# Exploring a minibinder for an excisionase-family protein

The target is an excisionase-family DNA-binding protein from Nitrobacteraceae, or possibly one domain of it.

Target: MSPSQAIALEAPLVASPNQAMKTLLVSRETLYKLINAGELESYTEGKSRRITVASIDAYVKRRLATEAQRRADRGAARGGAAA

Starting binder: SKKEEVKELIDILKEGKDMPIGVRVQILKFKLKLLSGDKRKKEISSPEFKKLINAIEKVQKGKASEKDVAKELDKFLDLIEKNQ

Predicted starting complex, target first:
């Protein structure tokens, strides 16, 4: 069994555009809107574009944080009950 | 407590309908570690989780809509909440 096969069982550090689209369930148009807006980080390696998995994760975490804040703000606006 | 964290997750995912459905799914995957290992294994083997995965695959193939994924996500969230 080669070391390459063992490494292939680990999560990749980068994703292709198709892989990112499948992860986020977005169209190619939407993916590139996110890249162009700076929401996702990418670079070109030869003829291929790579989107960093870390930036996909960060984008998801930002959306989670925004929604958690919106929920907290709704609790505060309703007269100061807990959250 | 883990119960409060899971409840907050469920509320965030149910209330966050303006997030793209793929983002909601990724938040779910990220937070499944908040469940105990045994409960997580049971829930990801459940028919509800399998139906959610199938709905996601159908959307990726253009054979279903985001509404189908949202419906199955809500059913899975109800299962997690019930199993608390």
């Amino acid at each position: 069994m080669s070391p390459s096969q063992a490494i292939a069982l680990e999560a990749p550090l980068v994703a292709s555009p198709n892989q990112a689209m499948k992860t986020l369930l977005v169209s190619r148009e939407t993916l590139y809107k996110l890249i162009n807006a700076g929401e996702l980080e990418s670079y070109t390696e030869g003829k291929s574009r790579r989107i960093t998995v870390a930036s996909i994760d960060a984008y998801v975490k930002r959306r989670l944080a925004t929604e958690a804040q919106r929920r907290a703000d709704r609790g505060a606006a309703r007269g100061g009950a807990a959250a | 407590s883990k119960k409060e964290e899971v409840k907050e997750l469920i509320d965030i995912l149910k209330e966050g309908k303006d997030m793209p459905i793929g983002v909601r799914v990724q938040i779910l995957k990220f937070k499944l570690k908040l469940l105990s290992g045994d409960k997580r294994k049971k829930e990801i083997s459940s028919p509800e989780f399998k139906k959610l995965i199938n709905a996601i695959e159908k959307v990726q193939k253009g054979k279903a809509s985001e509404k189908d994924v949202a419906k199955e996500l809500d059913k899975f969230l109800d299962l997690i909440e019930k199993n608390q």

All structures and binding outcomes here are computed predictions, not measurements.

## Round 1: D11A

Problem: Binder Asp11 sits in helix 1, its contacts unknown because the starting design has no reliable placement on the target. What does alanine do here?

Solution: It gives a far better predicted binder, which becomes the running best. Ala11 only grazes target Arg71, too little to explain the gain. Alanine may instead steady the helix, which it suits better than aspartate.

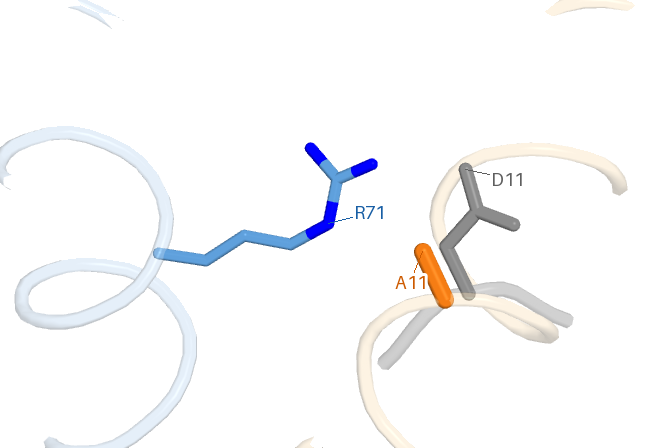
D11A beside target Arg71, with the old side chain gray, the new one orange and target residues blue. The close-ups each come from a single predicted structure, whose polar contacts are dashed; only those that persist from model to model count as bonds in the text.

## Round 2: M19F/Q60Y

Problem: Binder Met19, in a loop, rests against target Arg63 and Glu67. Binder Gln60, in helix 4, touches target Lys22 and Leu25 and hydrogen-bonds to the Lys22 backbone. How do aromatic replacements fare?

Solution: The variant is a much poorer predicted binder and is dropped. It has no reliable placement, perhaps because rigid rings fit badly where flexible chains lay, though either replacement could be responsible.

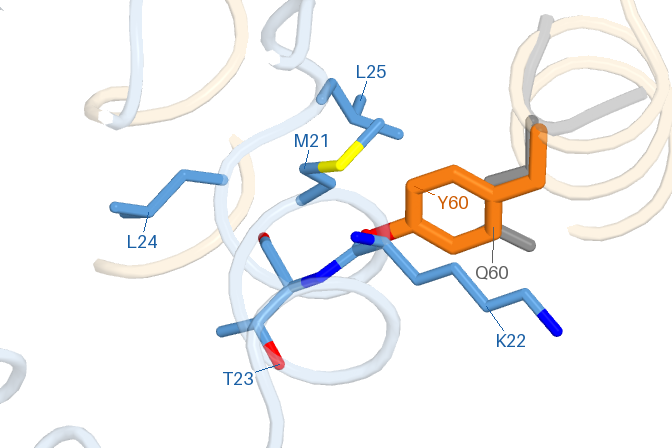
Q60Y laid onto the earlier design's pose, with target residues Met21 through Leu25.

## Round 3: M19R/I27L

Problem: Binder Met19 contacts target Arg63 and Glu67, while Ile27 in binder helix 2 meets target Leu64. What follows from arginine and leucine?

Solution: A far poorer predicted binder results, and the running best stands. No dependable complex emerges. Target Arg63 might repel the arginine, or leucine's different branching might disturb the packing.

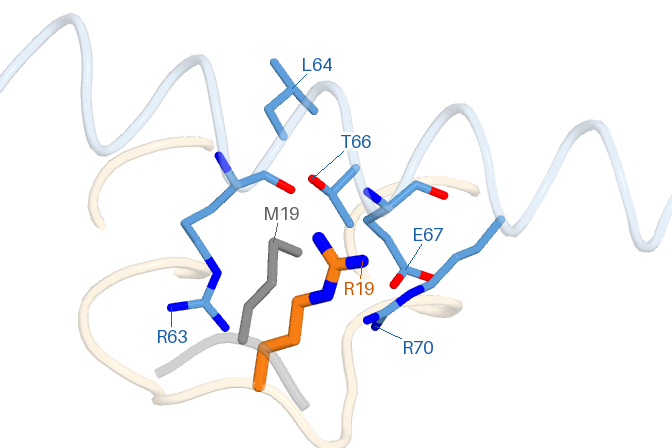
M19R laid onto the earlier design's pose, near target Arg63, Glu67 and Arg70.

## Round 4: I21R/G22R

Problem: In binder helix 2, Ile21 lies against target Leu25, and Gly22 skims target Thr23, Leu24 and Leu25. What if both become arginine?

Solution: This is a much poorer predicted binder, so neither is kept. Its placement is uncertain. Long, charged chains probably suit neither the nonpolar leucine patch nor the close approach that glycine allows.

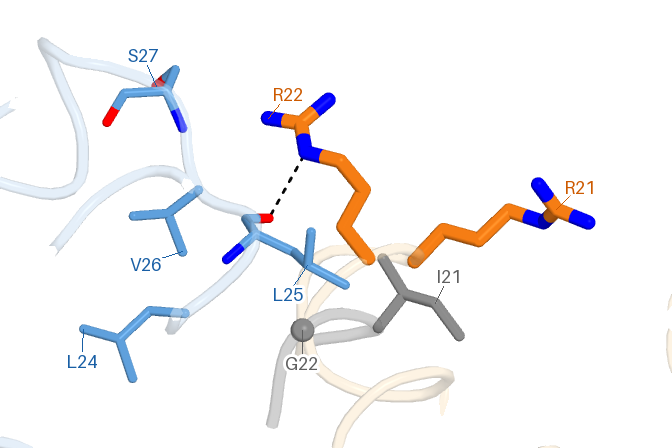
I21R/G22R with target Leu24, Leu25, Val26 and Ser27.

## Round 5: I12V/E15Q/Q26M/E66Q

Problem: In binder helix 1, Ile12 contacts target Leu64, Glu67 and Ala68, and Glu15 forms salt bridges with target Arg71 and Arg74. Binder Gln26, in helix 2, touches target Thr23 and Val60 and hydrogen-bonds to the Thr23 backbone. Binder Glu66, in helix 5, brushes target Leu25. What happens when all four change?

Solution: The design becomes a far poorer predicted binder and is set aside. It cannot be placed with confidence. Valine offers less packing surface, Gln15 lacks the charge for salt bridges, and methionine lacks glutamine's hydrogen-bonding amide. Any of these could contribute.

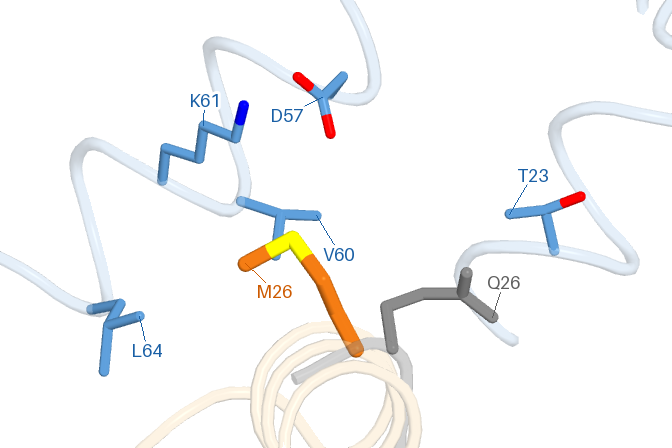
Q26M laid onto the earlier design's pose, near target Thr23, Val60 and Leu64.

## Round 6: A11Q/F30Y

Problem: Binder Ala11 grazes target Arg71, and Phe30 in binder helix 2 leans on target Lys61. How do more polar side chains compare?

Solution: Together they make a far better predicted binder, the new running best. Gln11 lies against target Arg71, while Tyr30 holds no consistent contact. The added packing may help, but the contacts explain little and neither replacement can be credited alone.

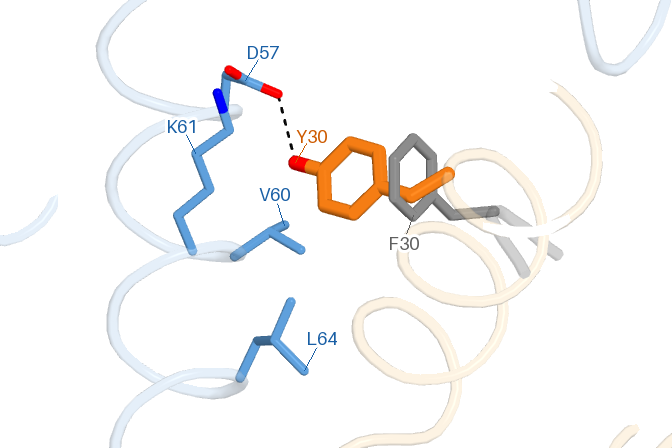
F30Y with target Asp57, Val60, Lys61 and Leu64.

## Round 7: Q11A/M19L/V59L/K61E

Problem: Binder Gln11 contacts target Arg71, and binder Met19 now rests on target Glu67. In binder helix 4, Val59 brushes target Leu25, and Lys61 has no regular partner. What do these replacements bring?

Solution: The variant is a better predicted binder, and all four carry forward. Ala11 keeps contact with target Arg71, Leu19 meets target Arg63 and Glu67, and Leu59 settles against target Leu25. Binder Glu61 has no lasting contact, while binder Asp18 gains a salt bridge to target Arg70. Fuller packing by the leucines is a plausible cause, though none is isolated.

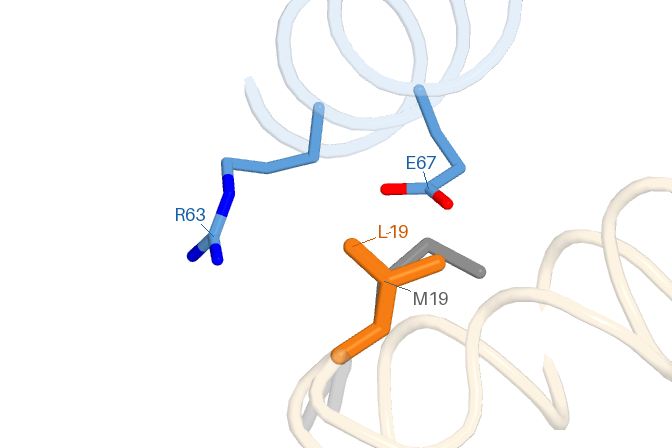
M19L with target Arg63 and Glu67.

## Round 8: Y30V

Problem: In the running best, binder Tyr30 now hydrogen-bonds to the side chain and backbone of target Asp57 and lies across target Val60, Lys61 and Leu64. How does valine compare?

Solution: Valine yields a much poorer predicted binder, so tyrosine stays. Val30 has no consistent target contact, although binder Gly22 gains a backbone hydrogen bond with target Leu24. Short and branched near the backbone, valine probably both lacks reach and suits the helix poorly.

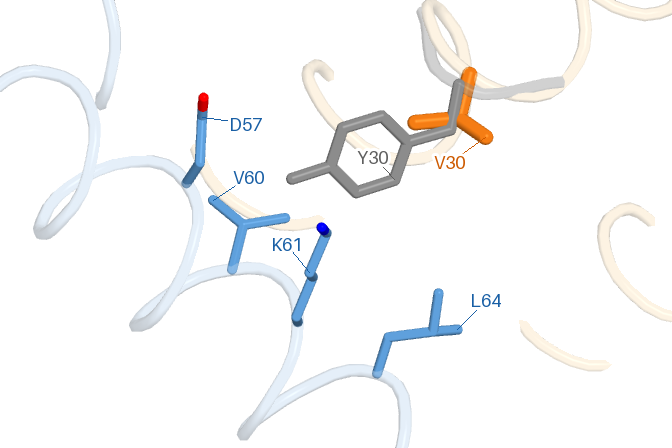
Y30V with target Asp57, Val60, Lys61 and Leu64.

## Round 9: Y30A

Problem: What if alanine replaces binder Tyr30, opposite target Asp57, Val60, Lys61 and Leu64?

Solution: The result is a poorer predicted binder and is not kept. Ala30 also loses steady contact with the target. The setback is smaller than with valine, possibly because alanine favors a helix.

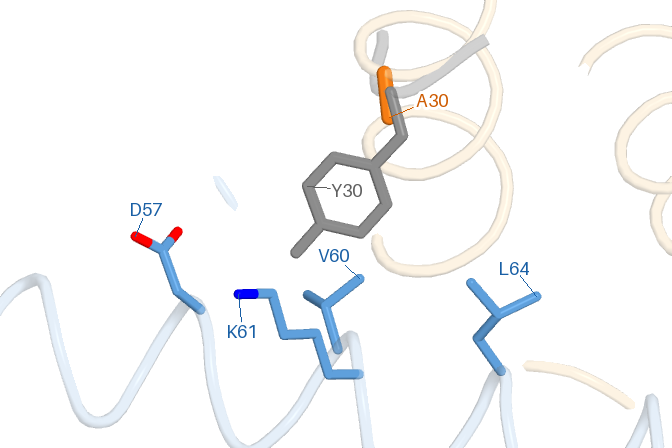
Y30A with target Asp57, Val60, Lys61 and Leu64.

## Round 10: L19W

Problem: Leu19 in the binder loop nestles against target Arg63 and Glu67. What does tryptophan do there?

Solution: It makes a far poorer predicted binder, and leucine remains. No trustworthy complex forms. This lone replacement suggests that the space along those target side chains takes a medium aliphatic residue but not a bulky double ring.

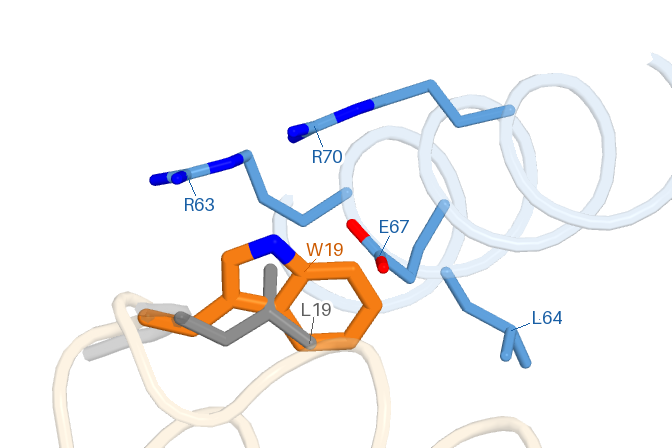
L19W laid onto the earlier design's pose, near target Arg63, Leu64, Glu67 and Arg70.

## Round 11: Y30L

Problem: Binder Tyr30 bonds to target Asp57 and covers target Val60, Lys61 and Leu64. How does leucine fare in its place?

Solution: The variant is about as good a predicted binder, and the running best is unchanged. Leu30 merely brushes target Leu64, so tyrosine's hydrogen bonds appear dispensable. Contacts do not explain the tie, but a sizeable side chain that suits a helix may be enough.

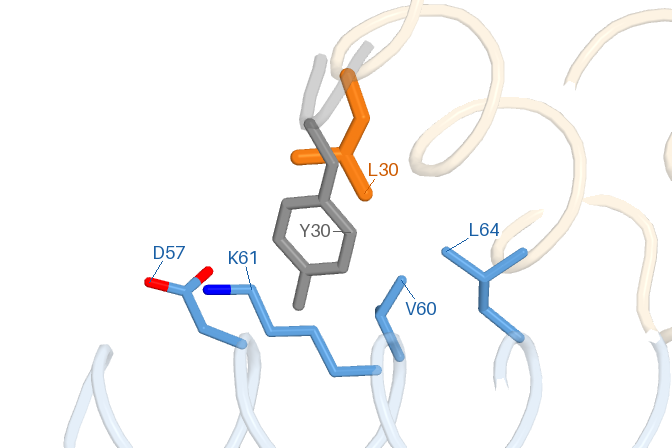
Y30L with target Asp57, Val60, Lys61 and Leu64.

## Round 12: Q60E

Problem: Binder Gln60 hydrogen-bonds to the backbone of target Lys22 and touches target Lys22 and Leu25. What if its amide becomes an acid?

Solution: Glutamate gives a much poorer predicted binder and is discarded. The placement becomes unreliable. Though similar in shape, charged glutamate cannot donate a hydrogen bond to a backbone carbonyl, and it is probably costly to bury beside leucine.

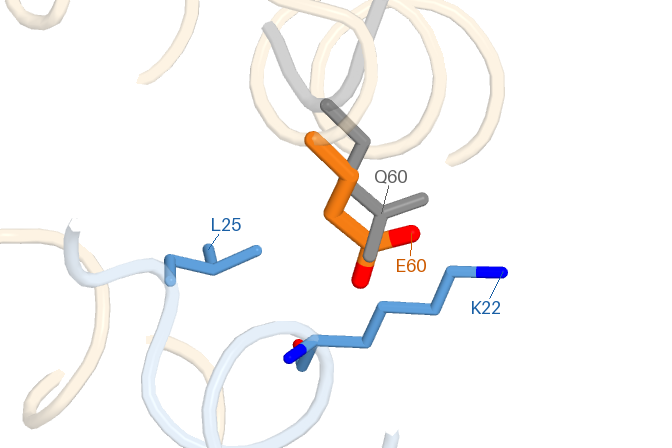
Q60E laid onto the earlier design's pose, near target Lys22 and Leu25.

## Round 13: E15Y/L19W/V25L/Y30E

Problem: Binder Glu15 pairs with target Arg71 and Arg74, and binder Leu19 meets target Arg63 and Glu67. In binder helix 2, Val25 touches target Leu25, and Tyr30 spans target Asp57, Val60, Lys61 and Leu64. What comes of replacing them together?

Solution: Out comes a far poorer predicted binder, and nothing carries forward. It has no dependable placement. L19W was already damaging alone and may suffice, though lost salt bridges or an acid near target Asp57 could add to the harm.

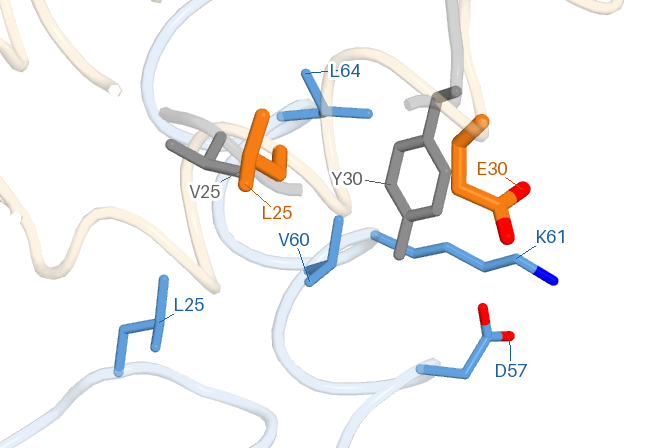
V25L/Y30E with target Leu25, Asp57, Val60, Lys61 and Leu64.

## Round 14: L19F/V25L

Problem: Binder Leu19 contacts target Arg63 and Glu67, and binder Val25 contacts target Leu25. How do larger nonpolar residues compare?

Solution: The pair produces a much poorer predicted binder, leaving the running best in place. The complex is uncertain. A ring at binder position 19 may again crowd the interface, but V25L is not tested alone.

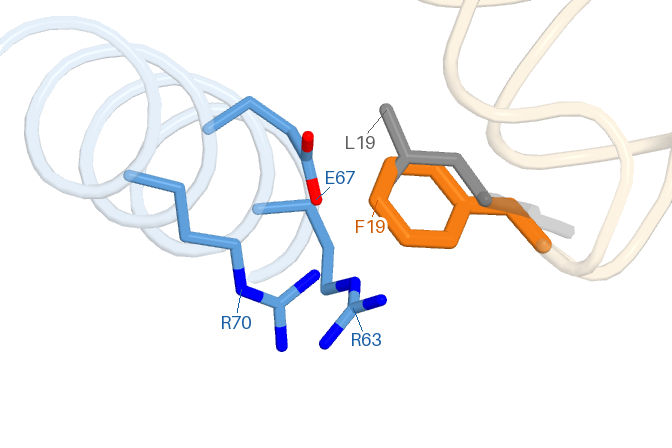
L19F with target Arg63, Glu67 and Arg70.

## Round 15: A11Q/G16Y/L19E/G22W

Problem: Binder Ala11 rests on target Arg71. In the binder loop, Gly16 grazes target Glu67, and Leu19 meets target Arg63 and Glu67. Binder Gly22 skims target Thr23 through Leu25. What is the combined effect?

Solution: This variant is a far poorer predicted binder and is dropped. It lacks a reliable placement. Rings may not fit where glycines sat, and target Glu67 may repel binder Glu19. Gln11, tolerated earlier, is a less likely cause.

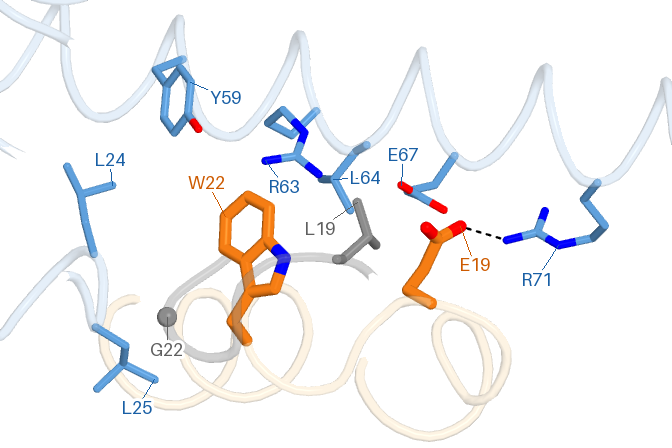
L19E/G22W with target residues including Leu24, Leu25, Tyr59, Arg63 and Glu67.

## Round 16: A11E/L19Y

Problem: Binder Ala11 touches target Arg71, and binder Leu19 touches target Arg63 and Glu67. What do glutamate and tyrosine bring?

Solution: They give a much poorer predicted binder, and neither is kept. No convincing complex appears. Glu11 could in principle pair with target Arg71, so the ring at binder position 19 is the likelier problem, though the effects cannot be separated.

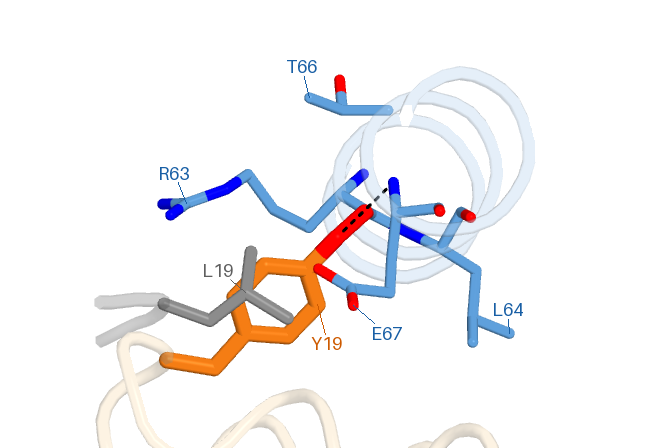
L19Y with target Arg63, Leu64, Thr66 and Glu67.

## The overall best: D11A/M19L/F30Y/V59L/K61E

The round 7 design is the overall best, a far better predicted binder than the start, with a confidently modelled interface.

Final binder: SKKEEVKELIAILKEGKDLPIGVRVQILKYKLKLLSGDKRKKEISSPEFKKLINAIEKLQEGKASEKDVAKELDKFLDLIEKNQ

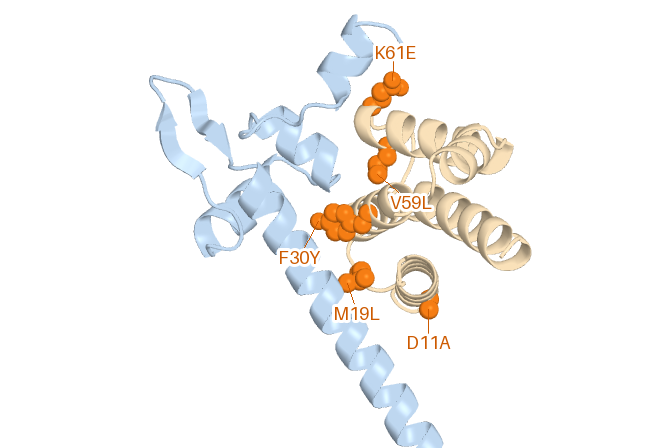
The whole final complex, with the target pale blue, the binder pale orange and side chains that differ from the start as orange spheres.

## What this target wants from a binder

The predictions favor aliphatic packing on two patches. Binder Leu9, Ile12 and Ile27 meet target Leu64, while binder Ile21, Val25, Ile56 and Leu59 gather around target Leu25.

Polar contacts complete the modelled interface. Binder Glu15 and Asp18 offer acids to target Arg70, Arg71 and Arg74, and binder Gln26 and Gln60 offer amides to the target backbone. Of these, only Gln60 is tested alone.

On the binder, the predictions favor leucine or methionine at position 19, tyrosine or leucine at 30, and alanine over aspartate at 11. They disfavor tryptophan at 19, small residues at 30 and glutamate at 60. Combined replacements also warn, less firmly, against other rings or charges at 19 and bulk at Gly22.